The nanobody in this study covered a largely helical surface of a BolA family transcriptional regulator from a Rhodobiaceae bacterium, where charged and nonpolar side chains lie close together. All structures and binding effects described here were computed, and none was measured.

Target sequence: MTQVCQIIEQKLRDTYTPQYLHISDESHLHAGHSGARPEGETHFRVHMVAALFDAMNRIDRQRHVLDCLADELQGPVHALALKLQSPKEAEKT

Starting nanobody: QVQLQESGGGLVQAGGSLRLSCAASGSISSSSIMGWYRQAPGKQREFVAISLSSKEYLAGSVKGRFTISRDNAKNTVYLQMNSLEPEDTAVYYCNVLSRGKPYWGQGTQVTVSA

Modelled complex:
């Protein structure tokens, strides 16, 4: 069941044209805790590398992504962990 | 819900200037993120400029040549393009990120001849 994950991926790819995008559903690590659902898709980790981030400070990167995914955060997604890098930053890792 | 109308594209000689406009209608706030992207034939769409809060961000390839500005009273974002080069040839798209949804215009063609 990846319908929420597919929505997140489509929005991020459409908006950022990322060089790298990895989305992990971590809902199983929170099963039985507040915010978890039986079908999952409530807790995500996103690692994204996008050229747009070369121009932006880290706070504005996070704000931009949270605005992009606001519908999901107001709905099924309870937690979203973000690692947002420019291509230059990703090369140094 | 949000409708975007780009204008100002066209054919121009290298070294010339164009000004693109994008008027947004519908329910947007002055805090919405507005910007410009472009797509050349056979390439992925790329970021050009964003107006975010009171800040402007531009892609490195257009810094010093392009300027983004915004008129919140008219819900309009502008892209002033100076010193145009043939590699600036692309369809330019207006983008608004409003209340969790990205909205895109239909695009306006900019062609820069050598």
């Amino acid at each position: 069941m990846t319908q929420v994950c597919q929505i997140i991926e489509q929005k991020l790819r459409d908006t950022y044209t990322p060089q790298y995008l990895h989305i992990s559903d971590e809902s199983h690590l929170h099963a039985g805790h507040s915010g978890a659902r039986p079908e999952g898709e409530t807790h995500f980790r996103v690692h994204m590398v996008a050229a747009l981030f070369d121009a932006m400070n880290r706070i504005d990167r996070q704000r931009h992504v949270l605005d992009c995914l606001a519908d999901e955060l107001q709905g099924p997604v309870h937690a979203l962990a973000l690692k947002l890098q420019s291509p230059k930053e990703a090369e140094k890792t | 819900q949000v409708q975007l109308q780009e204008s100002g594209g066209g054919l121009v000689q290298a070294g010339g200037s164009l000004r693109l406009s994008c008027a947004a209608s519908g329910s947007i706030s002055s805090s919405s993120i507005m910007g410009w992207y472009r797509q050349a034939p056979g390439k992925q769409r790329e970021f050009v400029a964003i107006s975010l809060s009171s800040k402007e961000y531009l892609a490195g390839s257009v810094k010093g040549r392009f300027t983004i500005s915004r008129d919140n009273a008219k819900n309009t974002v502008y892209l002033q393009m100076n010193s145009l080069e043939p590699e600036d040839t692309a369809v330019y798209y207006c983008n608004v990120l409003s209340r969790g949804k990205p909205y895109w215009g239909q695009g306006t063609q900019v062609t820069v001849s050598a």

Residues are numbered sequentially along each chain, without an antibody numbering scheme. At the start, the binder's framework met target D14, T17, L52 and A55. Its CDR2 loop lay over the stretch from target L52 to R63, while CDR1 and CDR3 reached H64, D67, C68 and K11. Each variant was compared with the parent, meaning the best design up to that point.

## Variant 1: position 53

The replacement was S to N at position 53, where the CDR2 serine hydrogen-bonded to target R63. The modelled interaction was essentially unchanged. Asparagine lost that bond and only grazed target D60, which suggested that the bond contributed little.

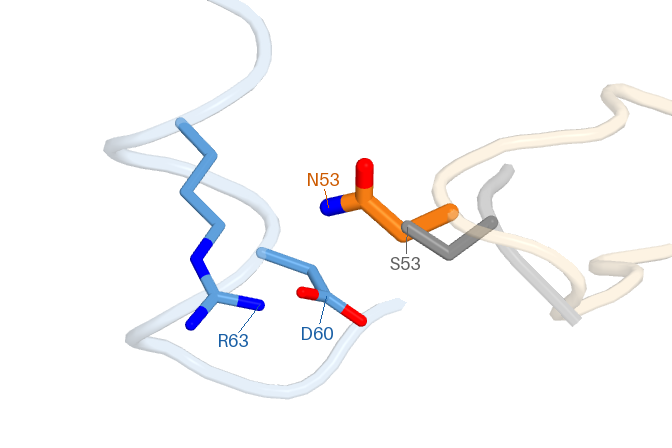
S to N at position 53 beside target D60 and R63, with the old side chain gray, the new one orange and target residues blue. In every panel, a dashed line is a polar contact in that particular model; the text counts only contacts that most of the models share.

## Variant 2: position 53

S to A at position 53 removed the hydroxyl that bonded to target R63. Again the modelled interaction held about level. Alanine made no lasting contact, so the serine's bond appeared dispensable. As with asparagine, binder I50 shifted from target L52 to M56, and binder Y37 left target L52.

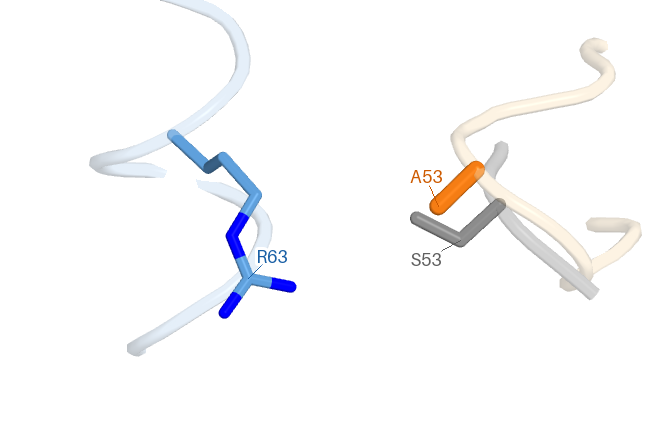
S to A at position 53, with target R63.

## Variant 3: position 97

In CDR3, L to H at position 97 replaced a leucine lying against target H64, D67 and C68. This made no appreciable difference to the modelled interaction, and the starting design remained the parent. Histidine still touched H64 and C68 and hydrogen-bonded to D67. The new bond may have just offset the cost of partly burying a polar ring.

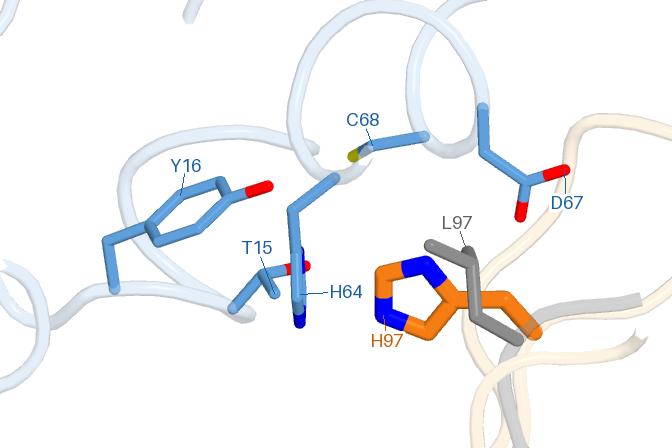
L to H at position 97, with target T15, Y16, H64, D67 and C68.

## Variant 4: position 99

R to N at position 99 shortened a CDR3 side chain that only brushed target D71. The modelled interaction became stronger, and this variant became the parent. Asparagine was just as marginal a neighbour of D71, while binder Y37 and I50 lost their packing against target L52. These contacts did not explain the gain.

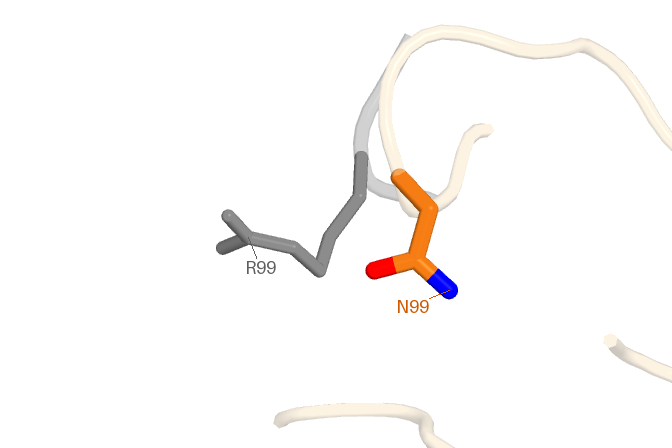
R to N at position 99, with no target residue near enough to draw.

## Variant 5: position 55

K to N at position 55 altered the CDR2 lysine that formed a salt bridge with target D60. A weaker modelled interaction followed. Asparagine hydrogen-bonded to D60, and binder K101 came against target D71, but a neutral amide was probably a poor substitute for a positive charge beside the carboxylate.

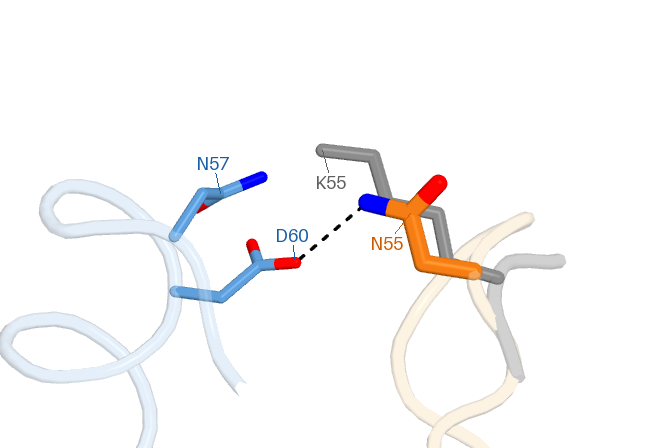
K to N at position 55, with target N57 and D60.

## Variant 6: position 97

L to Y at position 97 exchanged a leucine that, in this parent, rested on target H64 and C68. The modelled interaction weakened sharply, and the binder could not be placed reliably. Since histidine had been tolerated in the earlier parent, the likely difficulty was the greater length of tyrosine against the helix.

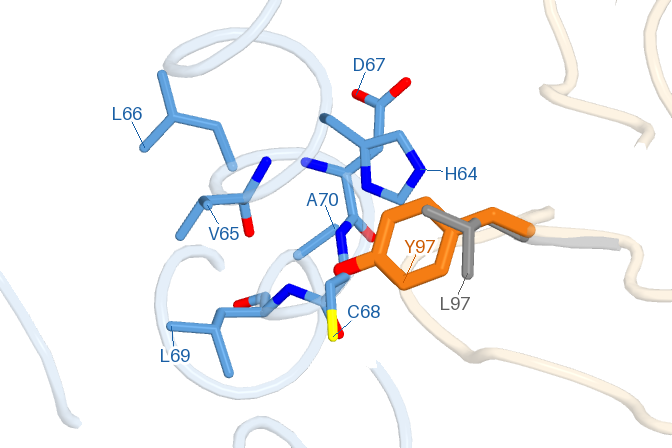
L to Y at position 97, laid onto the parent's pose, with target H64 through A70.

## Variant 7: position 55

With K to H at position 55, an imidazole took the place of the amine paired with target D60. The modelled interaction got weaker, and no dependable binding arrangement emerged. Histidine is shorter than lysine and mostly uncharged at neutral pH, so it presumably could not maintain the salt bridge.

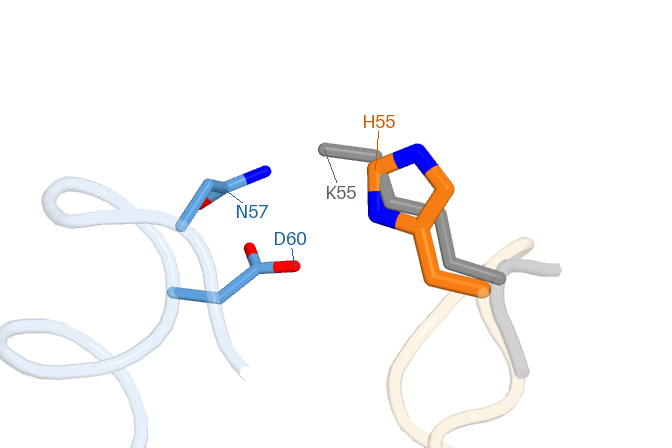
K to H at position 55, with target N57 and D60.

## Variant 8: position 52

The binder's L52, in CDR2, packed against target D60 and R63. L to F at position 52 weakened the modelled interaction. The ring kept those neighbours and added target M56 and H64, but binder Q44 left target T17 and binder Y57 lost a hydrogen bond to target N57. The extra bulk may have nudged the binder out of register.

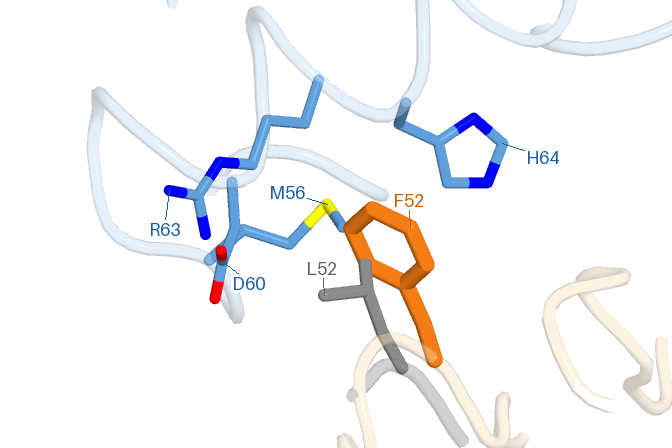
L to F at position 52, with target M56, D60, R63 and H64.

## Variant 9: position 57

Y to W at position 57 changed a CDR2 tyrosine that lay on target A55, M56 and D60 and hydrogen-bonded to target N57 and D60. The modelled interaction became much weaker, leaving the binder's placement uncertain. Tryptophan is larger and has no hydroxyl, and either difference could have spoiled the fit.

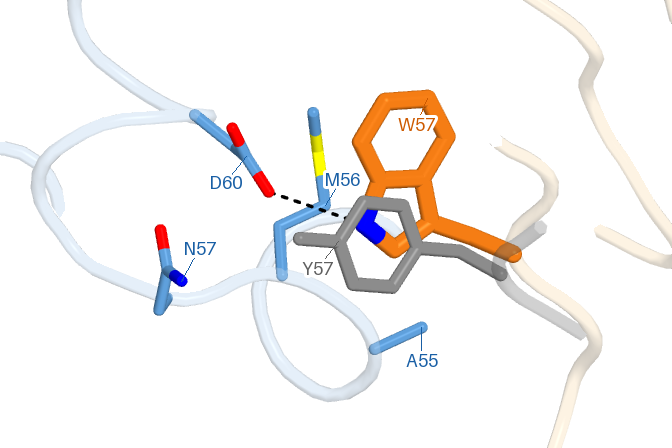
Y to W at position 57, with target A55, M56, N57 and D60.

## Variant 10: position 52

L to V at position 52 trimmed a carbon from the binder side chain resting on target D60 and R63. The result was a far weaker modelled interaction, with no trustworthy pose. Valine is nonpolar too, but branches closer to the backbone and probably fell short of the surface that leucine covered.

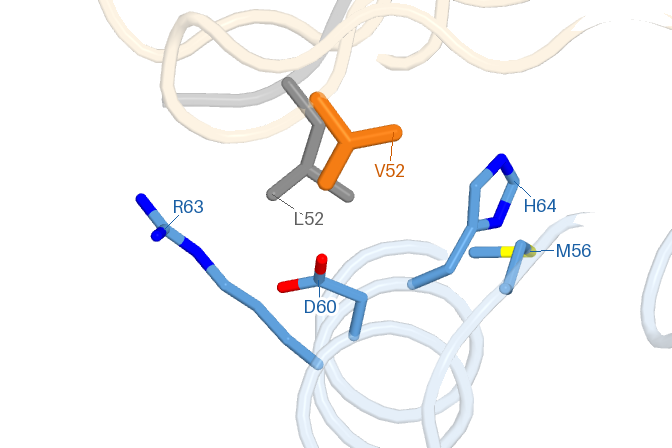
L to V at position 52, with target M56, D60, R63 and H64.

## Variant 11: position 52

L to N at position 52 put an amide of roughly similar shape where the binder's leucine met target D60 and R63. The modelled interaction weakened greatly, and no clear pose was found. Although both neighbours are charged, the position seemed to need nonpolar packing, perhaps against the carbon portions of their side chains.

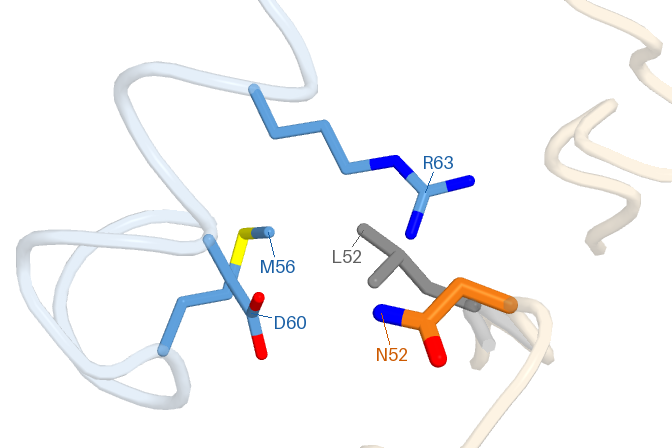
L to N at position 52, laid onto the parent's pose, with target M56, D60 and R63.

## Variant 12: position 57

Y to F at position 57 kept the ring that covered target A55, M56 and D60 and removed the hydroxyl, with tyrosine's hydrogen bonds to target N57 and D60 at stake. The modelled interaction was much weaker, and the binder had no settled position. Because only the hydroxyl differed, its bonding was probably essential, which would also account for the tryptophan result.

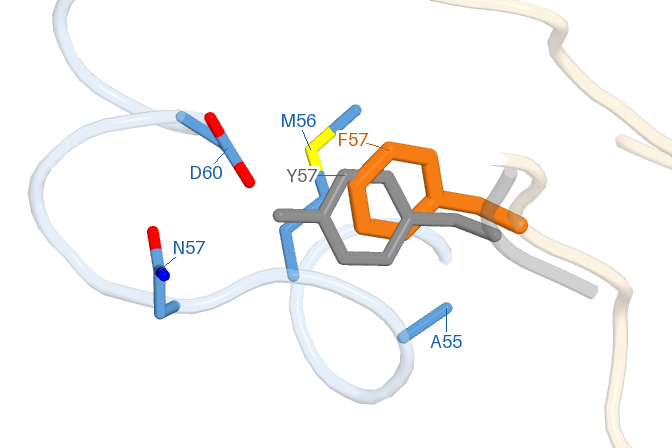
Y to F at position 57, with target A55, M56, N57 and D60.

## Variant 13: position 55

K to T at position 55 set a short, neutral side chain in place of the lysine bridged to target D60. This weakened the modelled interaction. Threonine scarcely reached D60, and across the interface target D14 lost its salt bridge with binder R45 and its hydrogen bond with binder W104. Releasing one anchor may have loosened another.

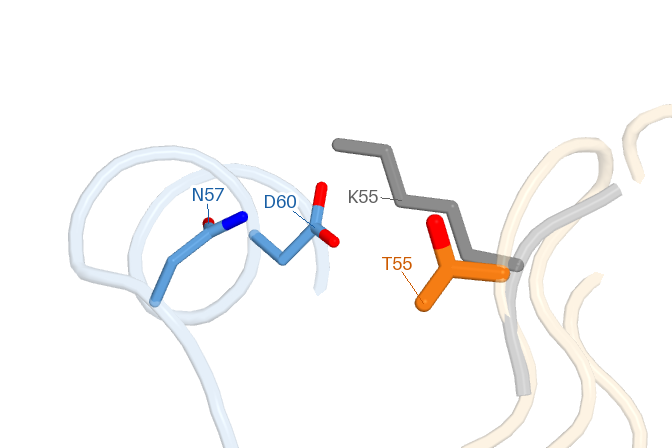
K to T at position 55, with target N57 and D60.

## Variant 14: position 55

K to D at position 55 reversed the charge that paired with target D60. The modelled interaction grew far weaker, and no credible pose remained. Repulsion between two carboxylates would explain why this cost more than the neutral replacements.

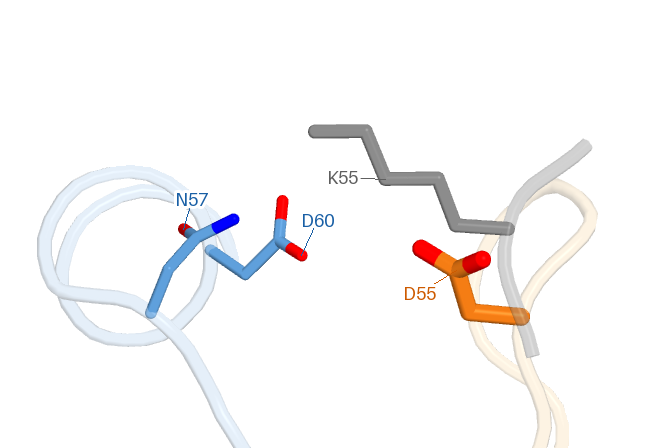
K to D at position 55, with target N57 and D60.

## Variant 15: position 58

L to I at position 58 moved the branch point of a CDR2 side chain at the fringe of target A55. The modelled interaction came out weaker. Isoleucine stayed at the fringe, and binder Y37 and I50 regained contact with target L52. The contacts offered no clear reason for the loss.

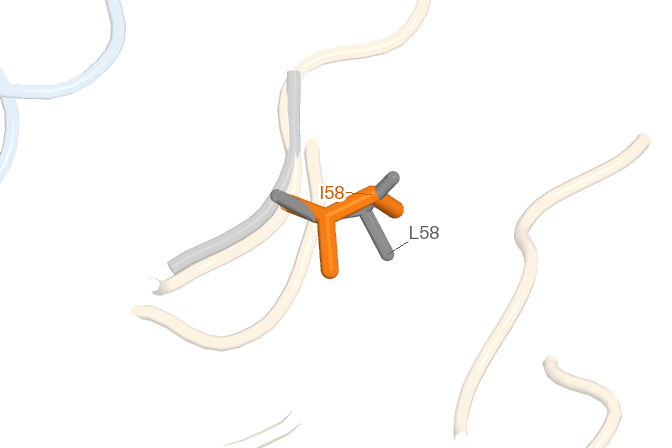
L to I at position 58, with no target residue near enough to draw.

## Variant 16: position 53

S to L at position 53 exchanged the serine bonded to target R63 for a larger, nonpolar residue. The modelled interaction weakened. Leucine packed against R63, and binder I50 returned to target L52. Alanine and asparagine had shed the same bond harmlessly in the earlier parent, so hydrophobic bulk beside the arginine was the likelier cause.

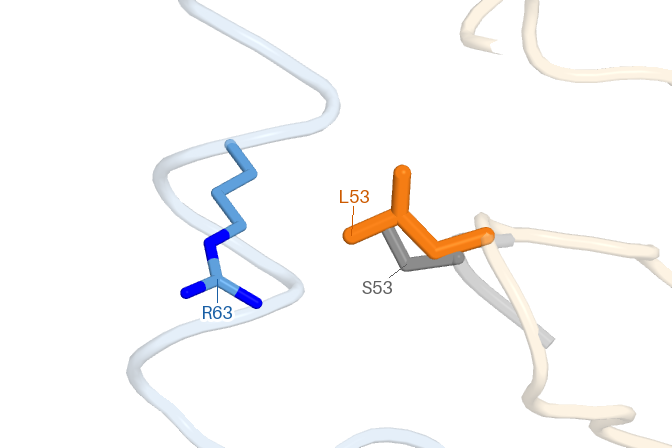
S to L at position 53, with target R63.

## Variant 17: position 58

L to Y at position 58 introduced an aromatic ring where leucine had only skimmed target A55. The modelled interaction became much stronger, and this variant, which retained N99, became the parent. Tyrosine hardly touched A55 either, though binder R45 recovered a backbone hydrogen bond to target T17. The effect was possibly indirect, through the way CDR2 was held, as direct contacts did not account for it.

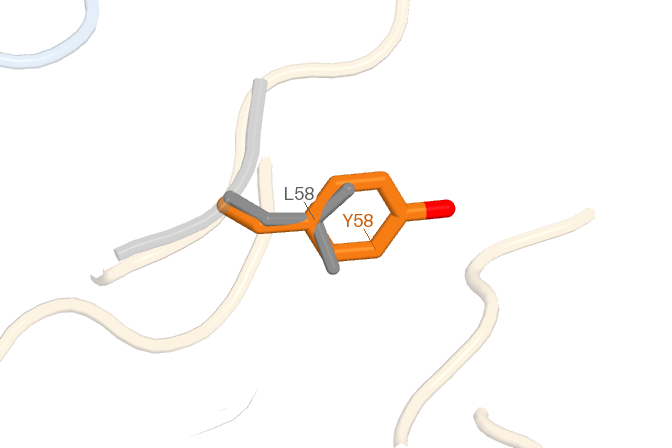
L to Y at position 58, with no target residue near enough to draw.

## Variant 18: position 52

L to W at position 52 enlarged a binder residue that now packed only against target D60. A much weaker modelled interaction resulted. Tryptophan reached target D60, R63 and H64, and binder Y37 and W104 made new contacts with target T15 and D14, respectively. However, binder I33 left target D67, and the hydrogen bonds from binder S53 to target R63 and binder Y57 to target N57 disappeared. Like phenylalanine, the large ring apparently displaced its neighbours.

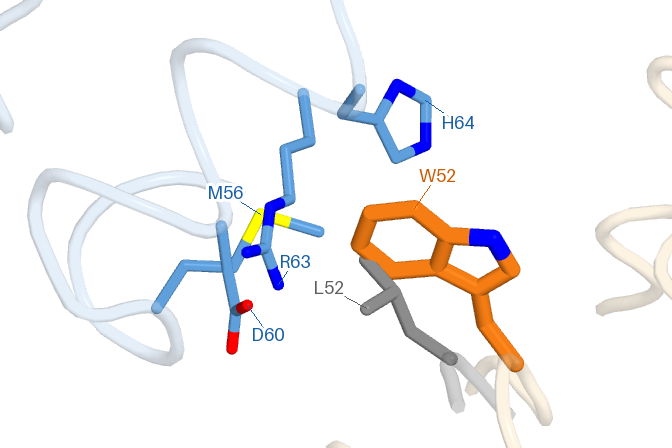
L to W at position 52, with target M56, D60, R63 and H64.

## Variant 19: position 57

Y to F at position 57 was tried in the parent carrying Y58, where binder Y57 still covered target A55, M56 and D60 and bonded to N57 and D60. Once more the modelled interaction weakened severely, with no reliable pose. The neighbouring tyrosine evidently could not make up for the missing hydroxyl.

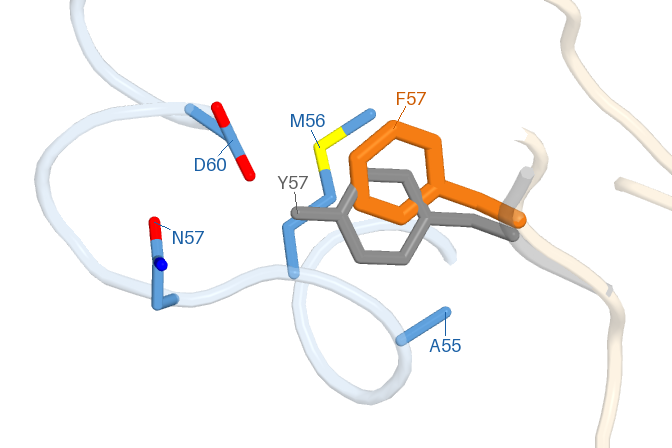
Y to F at position 57, shown with target A55, M56, N57 and D60.

## The resulting design

The best design was variant 17, carrying R to N at position 99 and L to Y at position 58. Its modelled interaction was much stronger than that of the starting nanobody, although the predicted interface was only moderately confident.

Final nanobody: QVQLQESGGGLVQAGGSLRLSCAASGSISSSSIMGWYRQAPGKQREFVAISLSSKEYYAGSVKGRFTISRDNAKNTVYLQMNSLEPEDTAVYYCNVLSNGKPYWGQGTQVTVSA

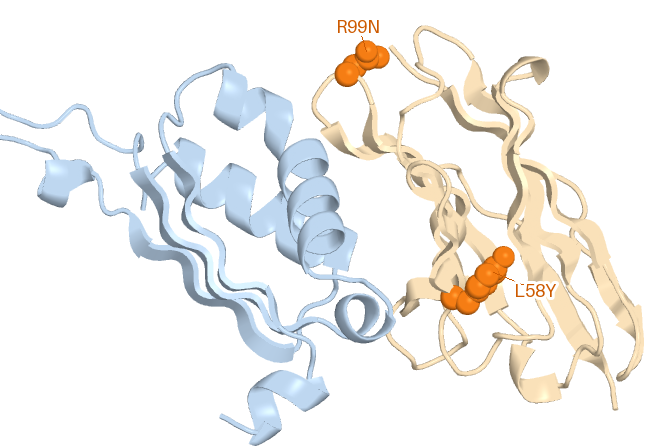
The whole final complex, with the target pale blue, the binder pale orange and the side chains that differ from the start as orange spheres.

## What the predictions favor

The predictions favored three CDR2 residues gathered around target D60: leucine at binder position 52 for nonpolar packing, lysine at 55 for a salt bridge, and tyrosine at 57 for both its ring and its hydroxyl. Position 97 accepted leucine or histidine against target H64 and C68, and position 53 accepted serine, alanine or asparagine.

In the final model, binder R45 and W104 also held target D14, F47 covered target L52 and A55, I33 lay on target R63, H64 and D67, and CDR3 engaged target K11 and D71. These binder contacts were not tested by replacement. Both gains, tyrosine at 58 and asparagine at 99, arose at the rim with almost no direct contact.

The models argued against shorter, polar or aromatic residues at binder position 52, neutral or acidic ones at 55, and loss of the hydroxyl at 57, as well as leucine at 53, isoleucine at 58 and tyrosine at 97. They favored keeping the close fit around target D60 over adding contacts with bulkier side chains.